# Fitting a nanobody to a Shewanella DUF3389 protein

A protein surface that mixes hydrophobic and charged side chains poses a chemical problem: a binder must cover the former without stripping water from the latter and leaving them unpaired. The target here, a DUF3389 domain-containing protein from Shewanella, presented such a surface to a nanobody.

Target sequence: MVINFSQGKVILSQFEVQVRFNTSGITMYAMVEDIKFIDDALIMHADAGAVRWSLKLDSSEQIAMIREELGV

Starting nanobody: QVQLQESGGGVVGPGGSLRLACAFSGRTDGLDFVAWFRQTPGEERDFVAAIELETGTPSYGDFVEGRFTITRDNAKNTVNLQMNFLKPEDTADYYCAAIDLKSSGSSFQYWGQGTQVTVSS

Predicted starting complex, target first:
């Protein structure tokens, strides 16, 4: 499943999340089990210990679609 | 328990600048993010900015449009919000908030009392 947002795409698969940005070659990657949300800031946060990142999304609807697909 | 205290609010003319500070204390070693929110009377709280404490990585609400900068002072338990090019619509109470993602929930858990920012013509 692919979710578009203002800065690129969130790509959801069975076990993984990828974020691909429109203007850079950067791809952020995480296992679904390492994802947490801060709903009131529209932040998706990944923390696998040695690797962590945060992504600000555009709307609560995008967060809801991601949560539903991931089952979180 | 975590305590948050905002400072730096005040009155400024359009185009002016203010620097808000949030001092946090108590059991702070488990905090993941510190953020600023703002609220005008009769409206819901708006997300302004957040910073991940471990990495210093900032995030901003869309209305900020490059005008505000959130930073952490690593020598102190303080997070600052530099606000430039202020507009009358930036007038609000500004709140500092903090979250520990390892405890349950997906909303900010700890809140300060707020500091008023007024941008008058």
């Amino acid at each position: 499943m692919v979710i578009n947002f203002s800065q690129g795409k969130v790509i959801l698969s069975q076990f993984e999340v990828q974020v691909r940005f429109n203007t850079s070659g950067i791809t952020m990657y995480a296992m679904v089990e390492d994802i947490k949300f801060i709903d009131d800031a529209l932040i998706m946060h990944a923390d696998a210990g040695a690797v962590r990142w945060s992504l600000k999304l555009d709307s609560s609807e995008q967060i809801a679609m991601i949560r539903e697909e991931l089952g979180v | 328990q975590v305590q948050l205290q905002e400072s730096g609010g005040g009155v400024v003319g359009p185009g002016g600048s203010l620097r808000l500070a949030c001092a946090f204390s108590g059991r702070t070693d488990g905090l993941d993010f510190v953020a600023w929110f703002r609220q005008t009377p009769g409206e819901e709280r708006d997300f302004v900015a957040a910073i991940e404490l471990e990495t210093g990585t900032p995030s901003y609400g869309d209305f900020v449009e490059g005008r505000f900068t959130i930073t952490r002072d690593n020598a102190k338990n303080t997070v600052n919000l530099q606000m430039n090019f202020l507009k009358p619509e930036d007038t609000a109470d500004y709140y500092c908030a903090a979250i520990d993602l390892k405890s349950s929930g997906s909303s900010f858990q700890y809140w300060g009392q707020g500091t008023q920012v007024t941008v008058s013509s």

All structures and binding changes described here came from computational prediction, not from experiment. Residues are numbered sequentially along each chain, not by an antibody scheme. Every substitution was in the binder, and each mutant was built on and compared with the baseline, the best design up to that point.

## CDR3 and its neighboring loops

The first mutant had proline in place of Ala50, isoleucine in place of Leu101, and threonine in place of both Ser107 and Phe108. Ala50 and Ser107 had only grazed the target, whereas Leu101 and Phe108 had rested on target Ile38 and made backbone hydrogen bonds to target Lys36 and Asp40, respectively. Predicted binding was greatly reduced. No reliable complex emerged, so the responsible substitution could not be identified.

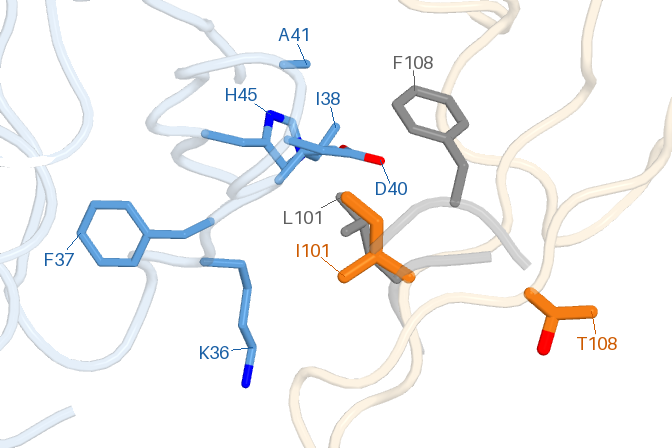
Isoleucine in place of Leu101 and threonine in place of Phe108 (old side chains gray, new orange), with target Lys36, Ile38, Asp40 and His45 in blue. In every panel, a dashed line is a polar contact in that particular model; some don't hold up in repeat predictions, and the text doesn't count them.

Next came lysine in place of Ser59, threonine in place of Ser106 and leucine in place of Phe108. Ser59 had brushed target Ile43 and Lys56, and Ser106 had hydrogen-bonded to target Asp39 and Arg67. The combination was predicted to be deleterious. Lys59 gained a hydrogen bond to target Ser54 and Thr106 kept the serine's bonds, while Leu108 held target Ile38 but lost Asp40. These mixed changes singled out no cause.

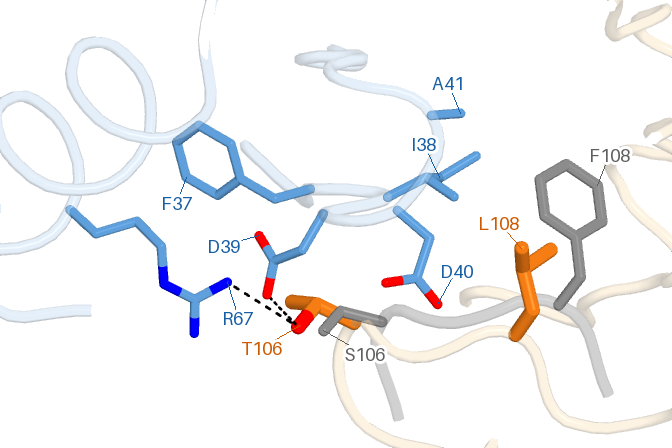
Threonine in place of Ser106 and leucine in place of Phe108, with target Ile38, Asp39, Asp40 and Arg67.

Another mutant carried tyrosine in place of both Phe33 and Glu54, isoleucine in place of Ser106 and glycine in place of Ser107. Phe33 had covered target Ile38, Ile43 and His45, and Glu54 had leaned on target Arg52. This set was predicted to diminish binding sharply, and it left no dependable structure to interpret.

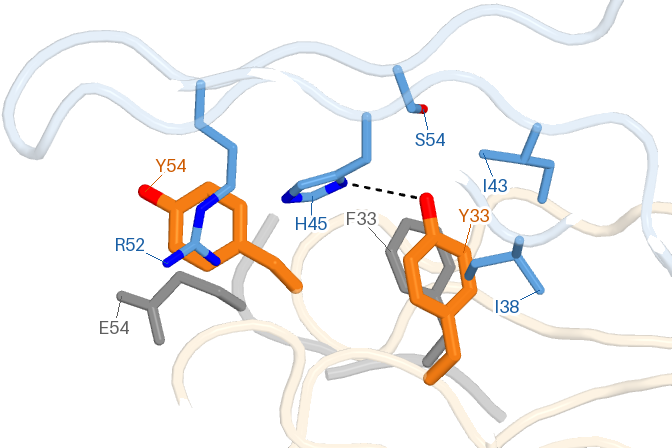
Tyrosine in place of Phe33 and Glu54, with target Ile38, Ile43, His45 and Arg52.

Tyrosine in place of Phe33 was then combined with lysine in place of Gly105, which had no lasting contact, and glycine in place of the hydrogen-bonding Ser106. Predicted binding improved, and this mutant became the baseline. Tyr33 preserved the ring's packing and added a hydrogen bond to target His45. Lys105 made a backbone hydrogen bond to target Arg67, and Gly106 kept the main-chain pairing with target Asp39, although Leu101 lost its bond to target Lys36. A hydroxyl plausibly suited the polar histidine, but its contribution was not isolated.

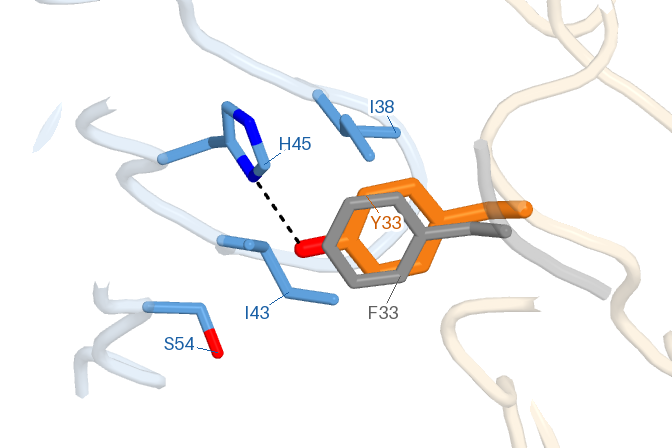
Tyrosine in place of Phe33, with target Ile38, Ile43 and His45.

Proline in place of Gly106 altered the residue paired with target Asp39. The substitution was predicted to diminish binding. The pairing persisted and Leu101 regained its bond to target Lys36, but Lys105 lost its bond to target Arg67. Proline restricts backbone rotation and may have strained the loop.

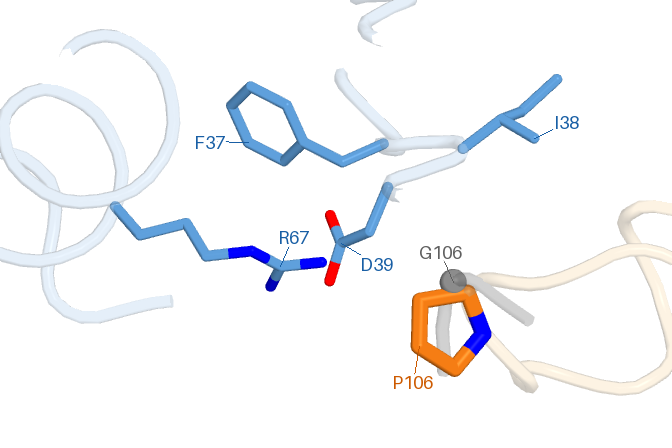
Proline in place of Gly106, with target Asp39 and Arg67.

Valine in place of Leu101 shortened a side chain lying on target Ile38 and His45. Predicted binding was reduced. Valine still touched both, as well as target Lys36, while Gly106 gained a backbone bond to target Asp40 and Lys105 lost its bond to Arg67. The shorter, beta-branched residue may have seated CDR3 less well.

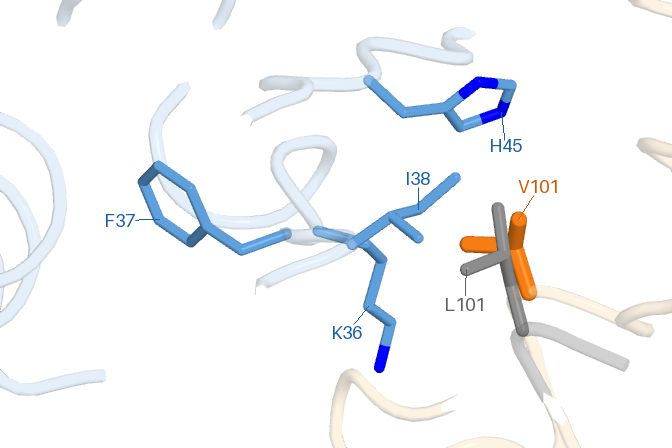
Valine in place of Leu101, with target Lys36, Ile38 and His45.

## The target strands around His45 and Arg52

Isoleucine in place of Glu54 removed a carboxylate that, in this baseline, formed a salt bridge with target Arg52. The change was predicted to be neutral and was not kept. Ile54 scarcely reached the arginine, suggesting that this ion pair had been worth little, as is common when water competes for both charges.

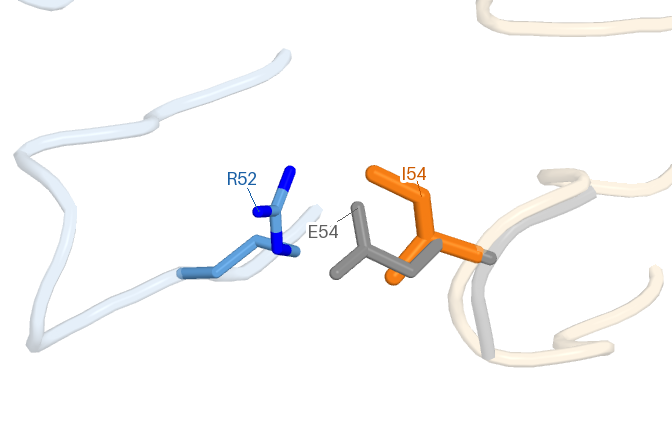
Isoleucine in place of Glu54, with target Arg52.

Asparagine in place of Tyr33 put a small amide where a ring had spanned target Ile38, Ile43 and His45. It was predicted to be strongly deleterious. Only the Ile38 contact survived. Asparagine can form hydrogen bonds, but it probably lacked both the reach and the nonpolar area needed here.

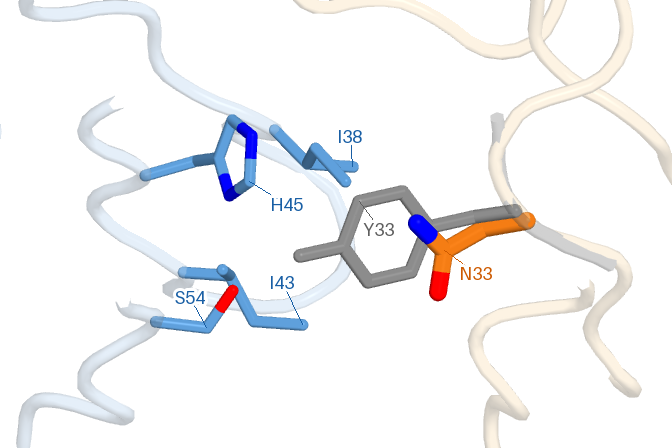
Asparagine in place of Tyr33, with target Ile38, Ile43 and His45.

Aspartate in place of the same Tyr33 came with valine in place of the lightly engaged Ser59 and glutamine in place of Lys105, the partner of target Arg67. Predicted binding was much reduced, with no trustworthy complex. Exchanging a ring for a charge beside two isoleucines was a plausible cause, though not a separable one.

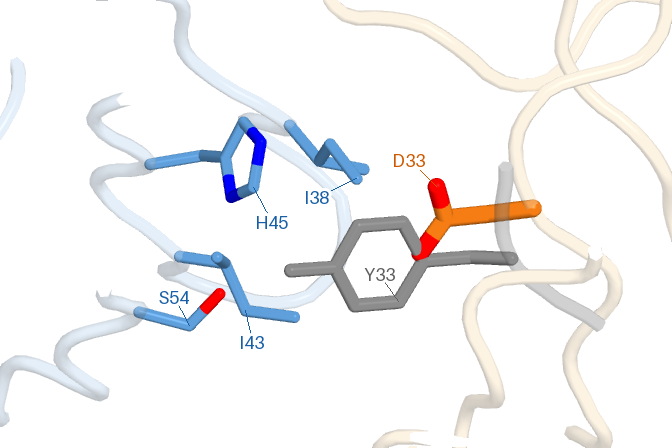
Aspartate in place of Tyr33, with target Ile38, Ile43 and His45.

Aspartate in place of Glu52 trimmed one methylene from a residue that had only skimmed target His45 and Arg52. This was predicted to boost binding and was carried forward. Binder Asp52 formed a salt bridge with target Arg52, as did binder Asp32, and binder Thr55 settled against the same arginine. Tyr33 lost contact with target Ile43. The shorter side chain apparently positioned its charge better, showing how much placement can matter when the charge itself is unchanged.

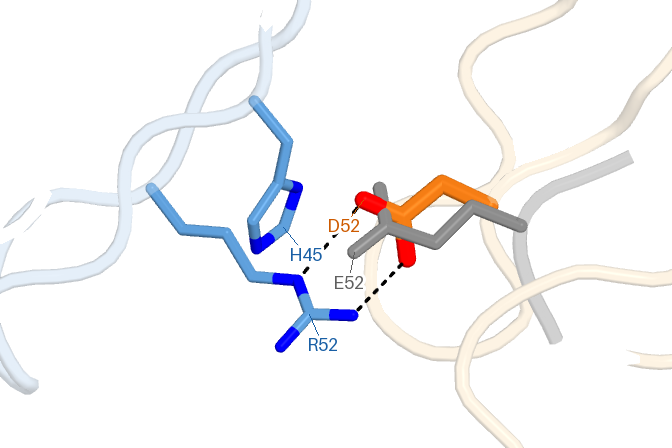
Aspartate in place of Glu52, with target His45 and Arg52.

## The target surface around Ile38, Asp40 and Arg67

The next mutant had tryptophan in place of both Thr57 and Phe108, aspartate in place of Ser59 and isoleucine in place of Leu101. Thr57 had grazed target Ser54, Ser59 now lay on target Ile43, and the other two shared target Ile38. Together the substitutions were predicted to be highly deleterious. Asp59 paired with target Lys56 and Trp108 hydrogen-bonded to target Asp40, but Trp57 found no stable partner, and binder Tyr33, Phe47 and Thr55 lost packing on target His45, Lys56 and Arg52, respectively. The new polar contacts may have come at the expense of overall fit.

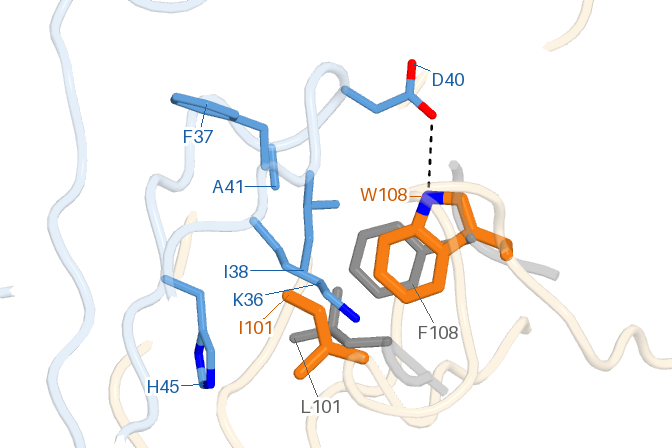
Isoleucine in place of Leu101 and tryptophan in place of Phe108, with target Lys36, Ile38, Asp40 and His45.

Tyrosine in place of Phe108 added a hydroxyl to the ring lying against target Ile38 and Asp40. Predicted binding was severely reduced. The binder could not be placed with confidence, so no contacts explained the result; perhaps the hydroxyl had neither room nor a partner.

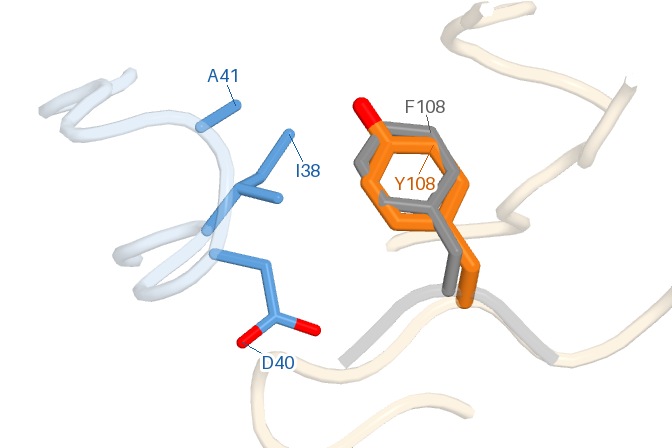
Tyrosine in place of Phe108, with target Ile38, Asp40 and Ala41.

Serine in place of Thr57, glycine in place of Lys105 and aspartate in place of Phe108 changed residues facing target Ser54, Arg67 and Ile38, respectively. The mutant was predicted to diminish binding. Ser57 and Asp108 made no persistent contact, Gly105 made only faint ones, and Gly106 lost its pairing with target Asp39, although binder Gln109 bonded to target Asp40. A carboxylate probably suited neither the hydrophobic Ile38 nor the acids beside it.

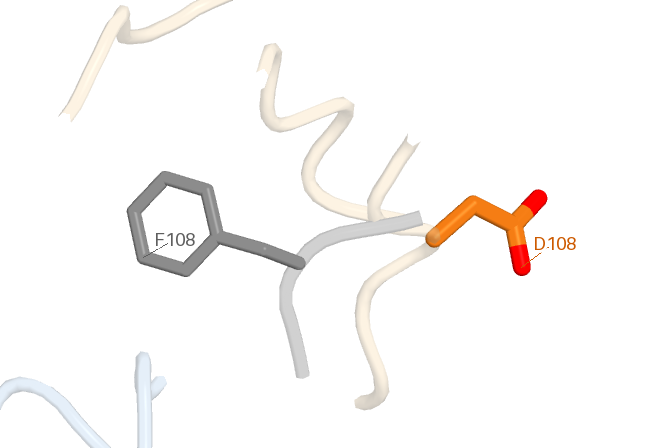
Aspartate in place of Phe108, with the old binder overlaid on the new pose and no target residue near enough to draw.

Glutamine in place of Lys105 was also tried alone, at the site of the backbone bond to target Arg67. Predicted binding was essentially unchanged, and lysine stayed. Gln105 merely brushed target Asp39 and Arg67, implying that neither that bond nor the positive charge was essential.

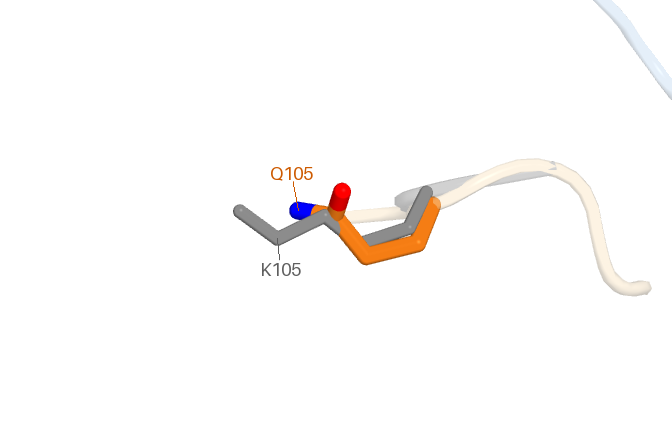
Glutamine in place of Lys105, with no target residue near enough to draw.

A further mutant combined isoleucine in place of both Val34 and Glu54, threonine in place of Ser103 and leucine in place of Phe108. Val34 and Ser103 had lacked stable contacts, Glu54 had touched target Arg52, and Phe108 had engaged target Ile38 and Asp40. The set was predicted to be beneficial, and all four substitutions entered the baseline. Ile54 lay against Arg52, Leu108 kept only Ile38, and Leu101 shifted its packing from target Ile38 to Lys36. Ile34 and Thr103 remained unengaged. These contacts did not explain the gain. Since Ile54 had been neutral alone and Leu108 had appeared in a deleterious mutant, context or internal loop packing may have mattered.

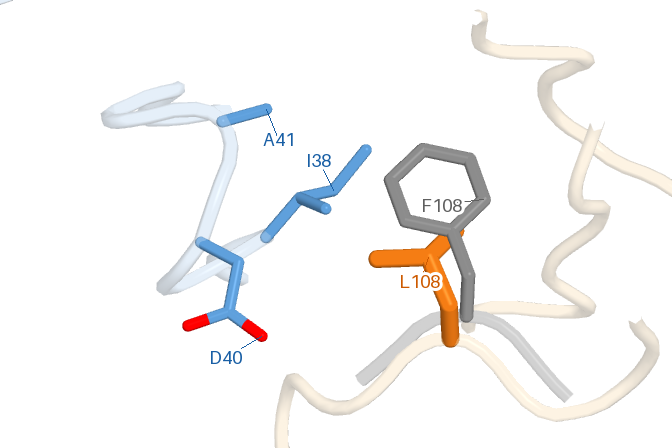
Leucine in place of Phe108, with target Ile38, Asp40 and Ala41.

## CDR3 along target Lys36 to Asp39

Asparagine in place of Gly106 added a side chain where the main chain paired with target Asp39. It was predicted to diminish binding greatly. Asn106 disengaged, Lys105 lost its bond to target Arg67, and binder Asp32 approached the like-charged target Asp47. The loop probably could not accommodate the amide while staying paired.

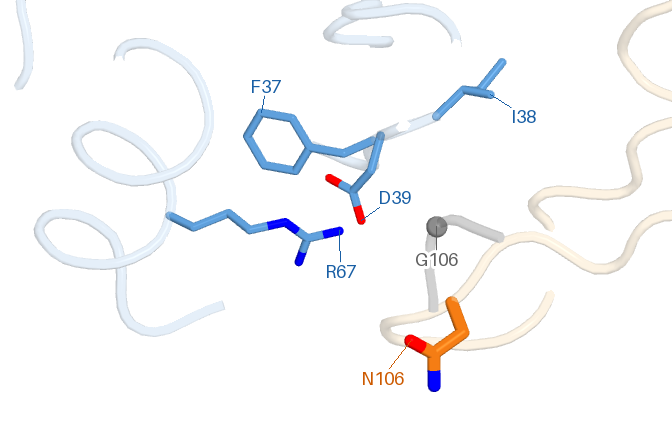
Asparagine in place of Gly106, with target Asp39 and Arg67.

Glutamate in place of Ile99 changed a residue resting on target Ile38. Predicted binding was sharply reduced. Glu99 still touched Ile38, and Leu101 regained that contact while losing its bond to target Lys36. The likely penalty was dehydrating a carboxylate against a hydrocarbon that offered no compensation.

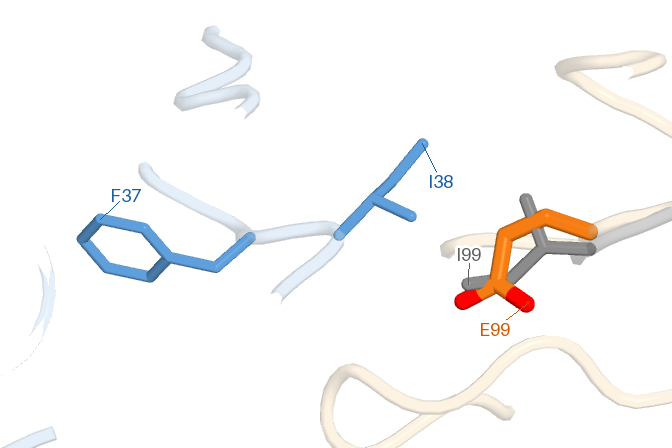
Glutamate in place of Ile99, with target Phe37 and Ile38.

Asparagine in place of Ile54, arginine in place of Lys102 and aspartate in place of Gly106 followed. The old residues had, respectively, leaned on target Arg52, grazed Lys36 and paired with Asp39. This mutant was predicted to be very deleterious. Asn54 and Arg102 kept similar contacts, whereas Asp106 traded the main-chain pairing for a salt bridge with target Arg67. That was probably a poor exchange, as the asparagine at 106 had also lost the pairing.

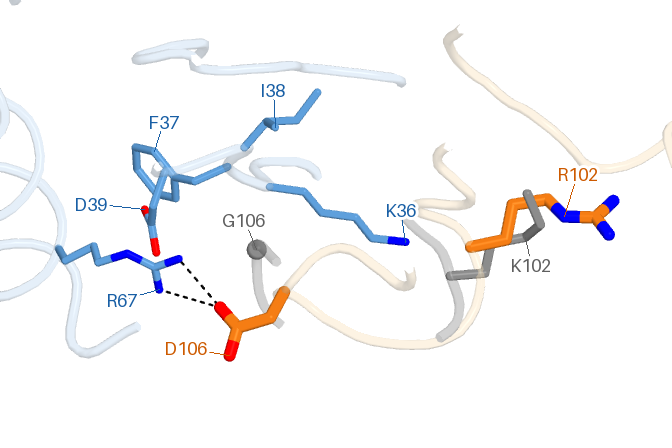
Aspartate in place of Gly106 and arginine in place of Lys102, with target Lys36, Asp39 and Arg67.

Tryptophan in place of Tyr33 was combined with alanine in place of Ser59, valine in place of Ile99 and glutamate in place of Leu101. Between them, the originals had covered target Lys36, Ile38, Ile43 and His45. Predicted binding was greatly reduced. Trp33 reached target Ile38, Ile43 and Ser54, but neither it nor Glu101 held His45. Ala59 barely met Ile43, Val99 kept Ile38, and Gly106 switched its pairing from target Asp39 to target Phe37. Uncovering the histidine and shifting the loop may both have contributed.

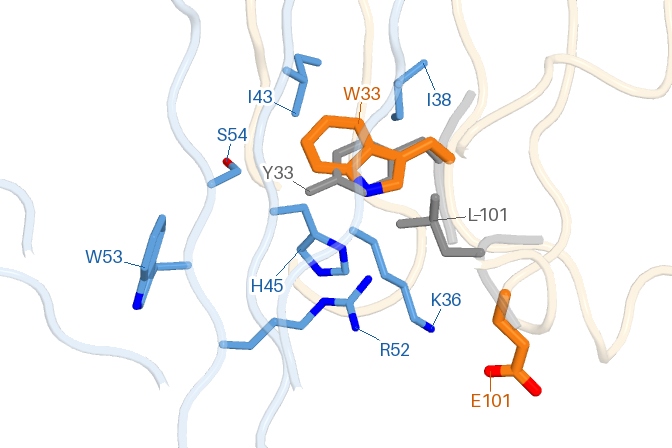
Tryptophan in place of Tyr33 and glutamate in place of Leu101, with target Lys36, Ile38, Ile43, His45 and Ser54.

## The whole interface

The best design carried Tyr33, Ile34, Asp52, Ile54, Thr103, Lys105, Gly106 and Leu108, and its predicted binding was much improved over the start.

Final sequence: QVQLQESGGGVVGPGGSLRLACAFSGRTDGLDYIAWFRQTPGEERDFVAAIDLITGTPSYGDFVEGRFTITRDNAKNTVNLQMNFLKPEDTADYYCAAIDLKTSKGSLQYWGQGTQVTVSS

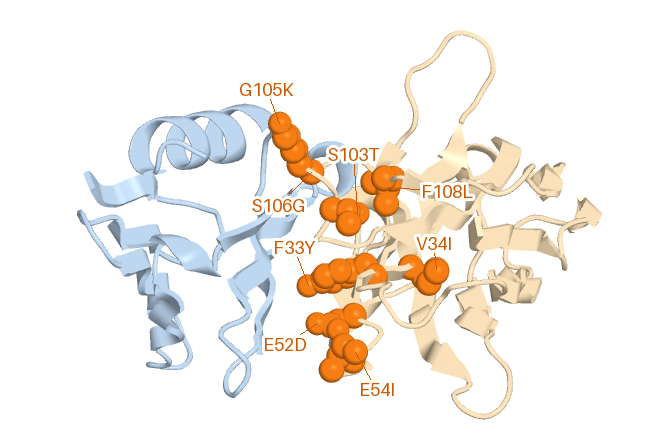
The final complex, with the target pale blue, the binder pale orange and side chains that differ from the start as orange spheres.

The predictions favored nonpolar cover for target Ile38 and its surroundings: isoleucine at binder position 99, leucine at 101, and leucine or phenylalanine at 108. Tyrosine suited position 33, where it combined packing with a hydrogen bond to target His45. Aspartate at 52, joined by binder Asp32, matched target Arg52, and glycine at 106 allowed main-chain pairing with target Asp39. The binder's framework completed the interface, with Phe37 on target Asp40, and Phe47 and Asp62 on target Lys56. Positions 54 and 105 were more forgiving.

The predictions disfavored a charge like glutamate at 99, a small polar residue at 33, valine at 101, tyrosine at 108, and proline or asparagine at 106. New salt bridges did not rescue mutants that had lost established packing or backbone pairing.